Side-chain preferences of a nanobody directed at an RIIa domain-containing protein

The target is an RIIa domain-containing protein from Spiralia, with the sequence: MIDEPYYCSQQIKIPPDLPDVLKQFTKAAIRTQPQDVLAWSAAYFSAMANGEIPPVKDRLEMPSASLKTDTGLTKGLLKVLNRQLGPKKVVPISMIENKWLDLTMPKELFDDLVRIGNFTGYVQWSEFLALAASSIASDITGAMRNICEIVTHDAEGGASKIPFILFKNLYKYLANIDGDISTEDMNAVEEYLQQYSKKQDGYIMPRNFENELCPNLAGSRKK

The binder is a nanobody (VHH), whose starting sequence is: QVQLVESGGGVVQPGRSLRLSCAASGFLSDIAIVGWYRQAPGKQRELVAGIELEEDDLNYADSVKGRFTISRDNSKNTMYLQMNSLKPEDTAVYYCAAVQFQLSQKMYKYWGQGTQVTVSS

Predicted structure:
């Protein structure tokens, strides 16, 4: 019997974790729905190899459009960025750009946010997040709801509560960028919400400021 | 509340080196980032190099990678920028910067007065 050279199973070794790695990758790709699957896959596996938080959504989302243009930006995408960047708090703008491109999001929107927020060098992540969240909202109230839903430690569908200190900082940030909300109007909102913060262990949630009794976050004279 | 004083600027020929120093004083608790920025005439101030102090992460502008090195001496509260292989394009006012992140989650940036670096033949 003549021995033949062969490509037998002894020469091809399947790493024991490969099937689970591929299964998780496929689930991640389905949830994330990346516009550029190859570029996203490179970012996914690079993050996994480095022990970093991968650019993966928790679940599939229904598409949503920004009020300015349909950019494809969603709360789910911002939640991914917030998981990756939130713990660092202050980051170089180039780091935000890299994570943005890992999700294969449009560079034009990123450049617009940088221009509007005047982000240079090291930036406060929460301010970038707030501005990005405002781009997919119809008004400052919707922007603050989006921020709560993105930043909260509550389970999906829960109260979406965030620290009142964070709410105040980001509301003032967005209000100042808007330019049509007076200091007096901002103070009225903060004074009203202070009562809920005291009852809620320093936290605020959307139903507190979406309440009809709350002063309008957009101000008393907003048209 | 944080004071930053730069030194070491000057006029040098292309290909030469300079070392900038930044001495920090005042209330230095909760400083999260220290770094160098520069501003050339008619241009916006740009980040040249920075150190995130908790993780000791370094960040460099692409235009200076491999030529510039940021470092610090915590015993002297001093930060340095070693600038090698200087080019005319590096001509700018260089600013030392510090970023303080307070309990209110508010970021404050502090700037030095700036030191001129001129690279000309």

The site on the target comprises strand residues Val90, Pro92, Tyr122, Val123 and Gln124, loop residues Lys89, Thr120 and Gly121, and helical residues Glu127, Ile165 and Asn169. Numbering runs sequentially along each chain and follows no antibody scheme. All structures and binding outcomes here are computed, and none has been measured. Each step mutates the parent, the highest-ranked binder up to that point, and is compared with it.

The first step combines p.Ala32Ile in CDR1 with p.Gln105Asn in CDR3, and the variant comes out far ahead in the prediction. Whereas the starting binder cannot be placed reliably, Ile32 now rests against target Val90 and Asn105 makes a backbone hydrogen bond to target Gln124. A larger aliphatic side chain plausibly suits the valine, although the two contributions cannot be separated. Both mutations are carried forward.

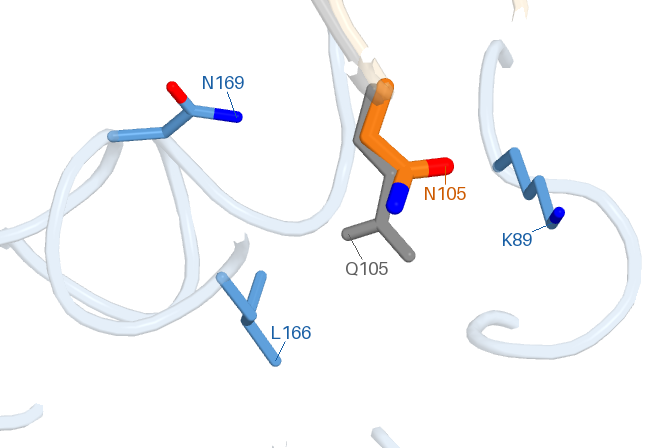
The p.Gln105Asn site, with the old side chain in gray, the new one in orange, and target Lys89, Leu166 and Asn169 in blue. These views use one predicted model apiece and draw its polar contacts as dashes; the discussion ignores those that don't recur across predictions.

With p.Ile32Tyr and p.Asn105Tyr, the design ranks lower. Tyr32 still meets target Val90, and Tyr105 keeps the backbone bond while reaching target Ile165 and Leu166. These contacts do not explain the decline, but they show that added packing need not improve a design.

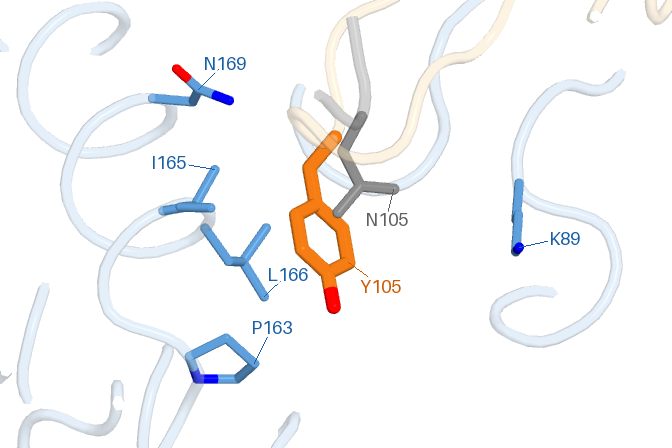
The p.Asn105Tyr site with target Lys89, Pro163, Ile165, Leu166 and Asn169.

Pairing p.Glu52Tyr in CDR2 with p.Met107Leu in CDR3 gives a far poorer predicted binder. In the parent, Glu52 has no consistent partner, while Met107 lies against target Val90, Val123 and Gln124 and shares a backbone hydrogen bond with that glutamine. The variant has no dependable binding geometry, leaving the cause unresolved.

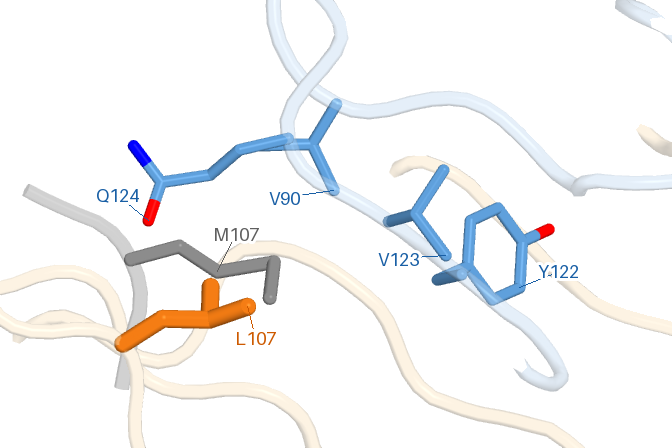
The p.Met107Leu site with target Val90, Tyr122, Val123 and Gln124.

The next step introduces p.Asn105Thr and p.Met107Ser, and the modelled interaction gets stronger. Both positions retain their backbone bonds to target Gln124. Thr105 adds packing against target Leu166, while Ser107 gives up the methionine's valine contacts and gains a further hydrogen bond to Gln124, whose amide is a natural partner for a hydroxyl. Elsewhere, binder Val99 meets target Val90, but hydrogen bonds from binder Ser104 to target Asn169 and binder Lys109 to target Thr120 disappear. The gains apparently outweigh the losses, and this variant becomes the parent.

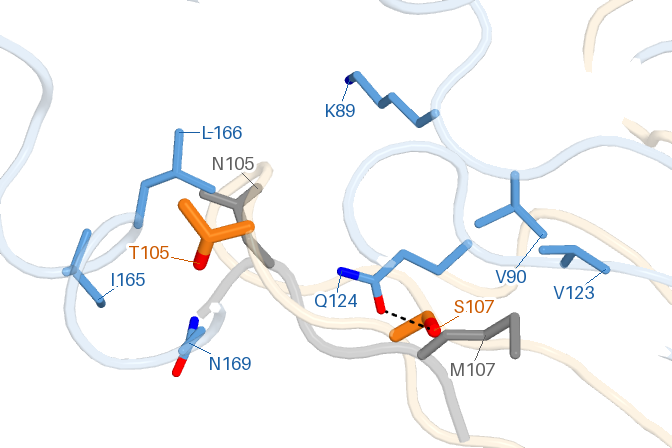
The p.Met107Ser and p.Asn105Thr sites with target residues including Val90, Val123, Gln124 and Leu166.

When p.Phe101Leu in CDR3 accompanies p.Ser107Leu, the design ranks far lower. Phe101 spans target Lys89, Val90 and Gln124, whereas the smaller Leu101 only grazes Lys89. Leu107 touches target Gln124 without either of the serine's hydrogen bonds, and binder Thr105 and Val99 lose their backbone bond and packing, respectively. Losing the broad aromatic face and losing the bonds may both matter.

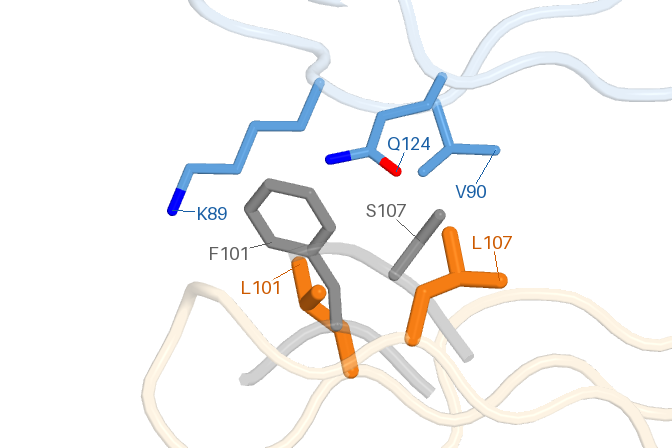
The p.Ser107Leu and p.Phe101Leu sites with target Lys89, Val90 and Gln124.

Combining p.Ser107Leu with p.Lys109Arg, also in CDR3, weakens the modelled interaction. Arg109 bonds to the backbone of target Tyr122 just as the lysine does. Leu107 again contacts target Gln124 without hydrogen bonding, and binder Val99 leaves target Val90. These uncompensated losses are a likely explanation.

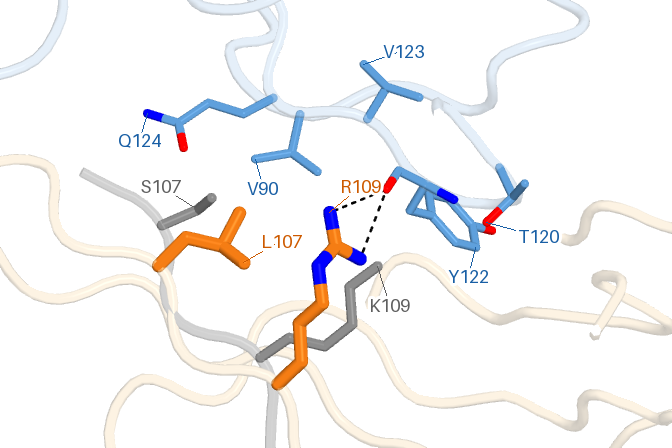
The p.Ser107Leu and p.Lys109Arg sites with target Val90, Thr120, Tyr122, Val123 and Gln124.

A variant carrying the adjacent mutations p.Lys106Leu and p.Ser107Thr falls far behind in the prediction. The parent's Lys106 lies at the fringe of target Gln124, Glu127 and Asn169, a polar patch that may suit leucine poorly. Branching at binder position 107 could also disturb the bonds to Gln124, but the variant's placement is too uncertain to test either idea.

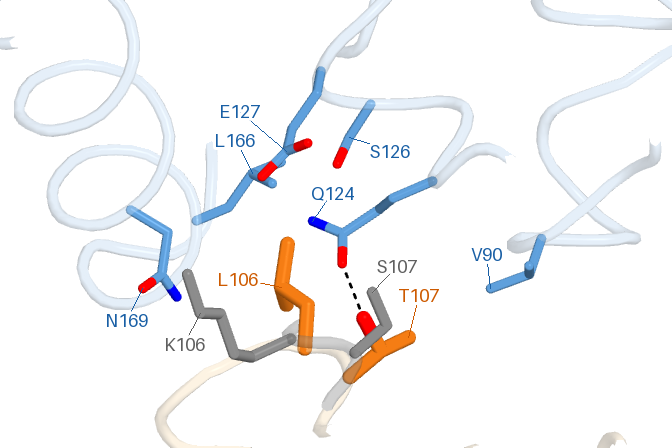
The p.Ser107Thr and p.Lys106Leu sites with target residues including Val90, Gln124, Glu127 and Asn169.

Introducing p.Ile51Trp in CDR2 together with p.Thr105Ser yields a poorer predicted binder. Trp51, like the isoleucine, scarcely reaches target Tyr122. Ser105 keeps the backbone bond to target Gln124 but loses target Leu166, presumably for want of the threonine's methyl group. Binder Glu52 and Ser104 gain hydrogen bonds to target Tyr122 and Asn169, respectively, while binder Asn59 parts from target Pro92. The new bonds appear insufficient to offset the lost packing.

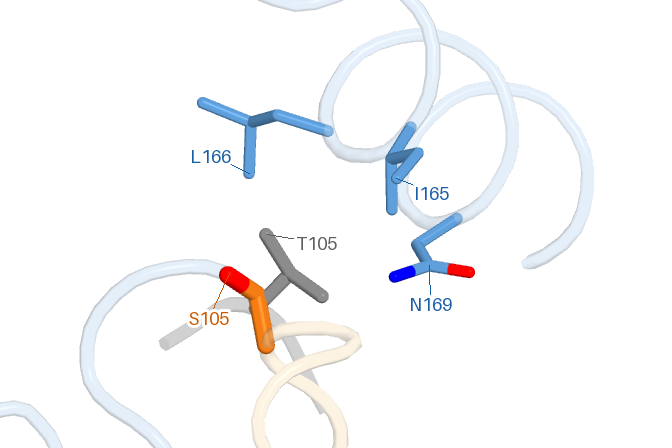
The p.Thr105Ser site with target Ile165, Leu166 and Asn169.

After p.Asn59Arg in CDR2 and p.Val99Leu in CDR3, the modelled interaction is much weaker. The parent sets Asn59 against target Pro92 and Val99 against target Val90, but no reliable complex emerges for the variant. Both replacements are larger, so crowding is one possible cause.

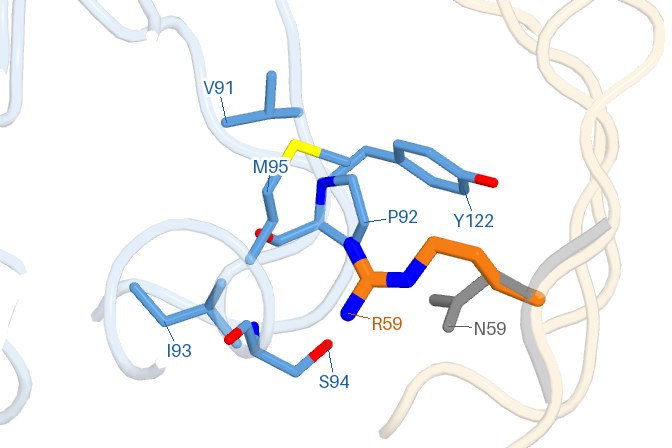
The p.Asn59Arg site, overlaid on the parent's pose, with target residues including Val91, Pro92 and Tyr122.

The step joining p.Gly50Arg in CDR2 to p.Thr105Asp ranks far lower. Gly50 originally sits just within reach of target Tyr122, and Thr105 engages target Gln124 and Leu166. The variant cannot be positioned with confidence. Arginine may not fit where there was no side chain, and aspartate would bring a charge beside a hydrophobic residue.

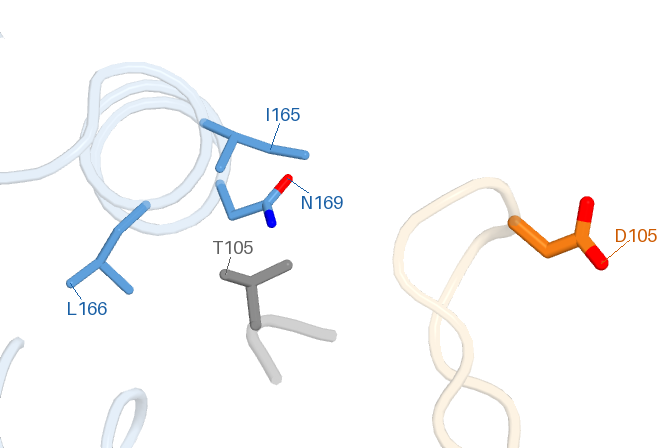
The p.Thr105Asp site, overlaid on the parent's pose, with target Ile165, Leu166 and Asn169.

Together, p.Ile33Leu in CDR1 and p.Phe101Leu make a much poorer predicted binder. In the parent, Ile33 bridges target Val90 and Tyr122, and Phe101 also covers Val90. The variant finds no convincing orientation, which suggests that shape matters around this valine, since both replacements remain hydrophobic.

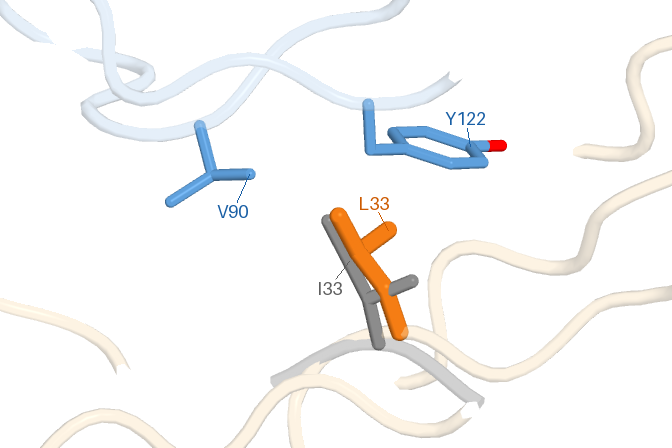
The p.Ile33Leu site with target Val90 and Tyr122.

With p.Phe101Asn and p.Ser107Arg, the design comes out far behind in the prediction. Both original residues contact target Gln124, one through packing and the other through hydrogen bonds as well. Removing the ring while adding a long, charged side chain may disrupt this arrangement, though the new contacts cannot be reliably assigned.

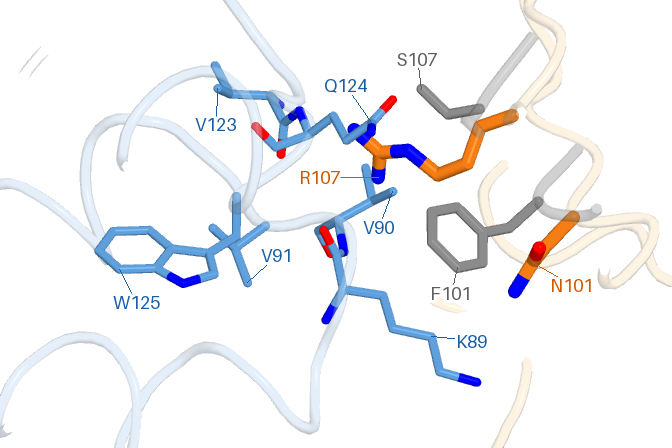
The p.Ser107Arg and p.Phe101Asn sites, overlaid on the parent's pose, with target residues including Lys89, Val90, Val123 and Gln124.

Another step couples p.Gly50Arg with p.Thr105Asn, and the modelled interaction weakens greatly. No trustworthy structure results. Asn105 supported a defined complex earlier, albeit without the threonine's contact to target Leu166, so suspicion falls mainly on the bulk of Arg50 near target Tyr122. The arginine is not tested alone, however.

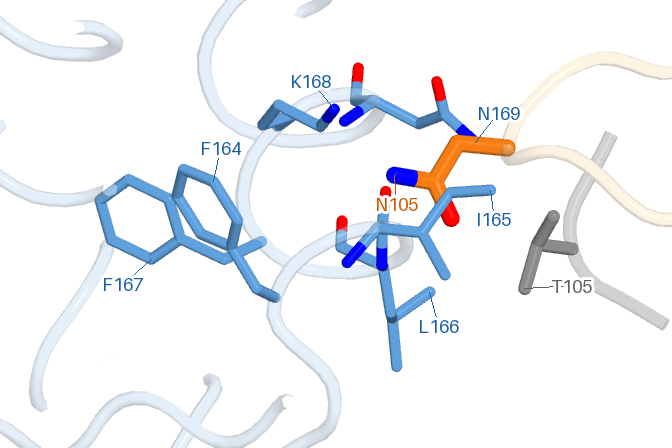
The p.Thr105Asn site, overlaid on the parent's pose, with target residues including Ile165, Leu166 and Asn169.

The combination of p.Phe101Gln and p.Lys106Asn ranks lower than the parent. Gln101 only brushes target Lys89 and Val90, and Asn106 remains marginally near target Gln124 and Asn169 but no longer reaches Glu127. Binder Val99 also loses its packing. New contacts from binder Glu52 to target Tyr122 and binder Ser104 to target Lys89 seem not to repay the loss of the ring and the positive charge.

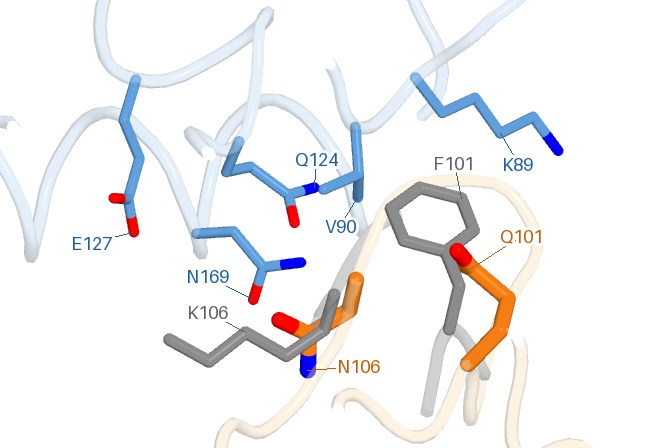
The p.Phe101Gln and p.Lys106Asn sites with target Lys89, Val90, Gln124, Glu127 and Asn169.

Applying p.Val99His with p.Ser107Leu produces a better predicted binder. Position 99 switches from target Val90 to target Tyr122, a reasonable partner for a histidine ring. Leu107 gives up the serine's extra hydrogen bond but keeps the backbone bond to target Gln124 and covers Val90, Val123 and Gln124. Binder Glu52 now lies against target Tyr122, and binder Lys109 regains its bond to target Thr120. Because Leu107 also occurs in lower-ranked variants, its value seems to depend on the accompanying residues, with His99 perhaps leaving it room beside the target valines. Both mutations are kept.

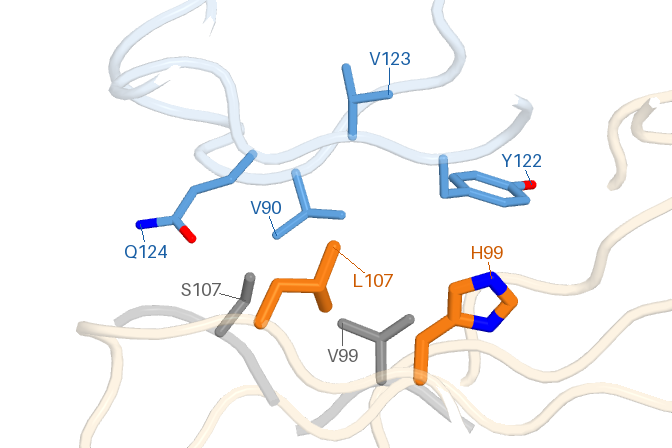
The p.Ser107Leu and p.Val99His sites with target Val90, Tyr122, Val123 and Gln124.

This variant is the best of the series, ranking far above the start and having a confidently predicted interface. Its net mutations are p.Ala32Ile, p.Val99His, p.Gln105Thr and p.Met107Leu, and its sequence is: QVQLVESGGGVVQPGRSLRLSCAASGFLSDIIIVGWYRQAPGKQRELVAGIELEEDDLNYADSVKGRFTISRDNSKNTMYLQMNSLKPEDTAVYYCAAHQFQLSTKLYKYWGQGTQVTVSS

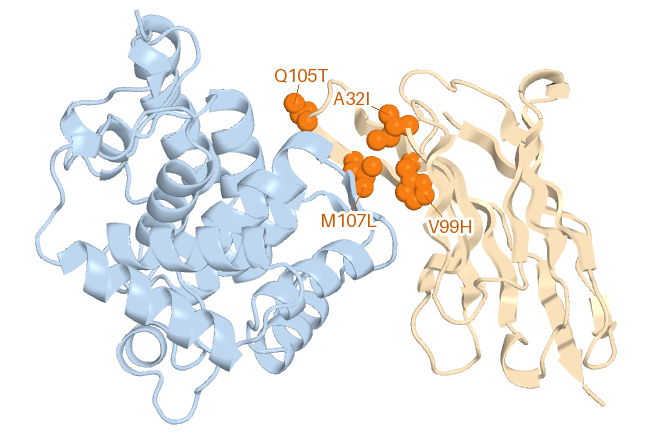
The whole final complex, with the target in pale blue, the binder in pale orange, and side chains that differ from the start as orange spheres.

The predictions favor a binder that covers target Val90 with well-fitted hydrophobic side chains: isoleucines at 32 and 33, phenylalanine at 101, and leucine at 107 when histidine occupies 99. Target Tyr122 forms a second focus, surrounded by binder Ile33, Glu52, Asn59, His99 and framework Leu47, while Lys109 and framework Tyr37 bond to its backbone. Binder positions 105 and 107 hold target Gln124 through backbone hydrogen bonds. Threonine is favored at 105, where it adds compact packing against target Ile165, and lysine at 106, where it forms a salt bridge with target Glu127.

The predictions disfavor variants that remove the ring at binder position 101, put arginine at 50 or 59, neutralize Lys106, or give up the backbone bonds to target Gln124. Since every mutation is assessed alongside another, these preferences apply most securely to the combinations examined.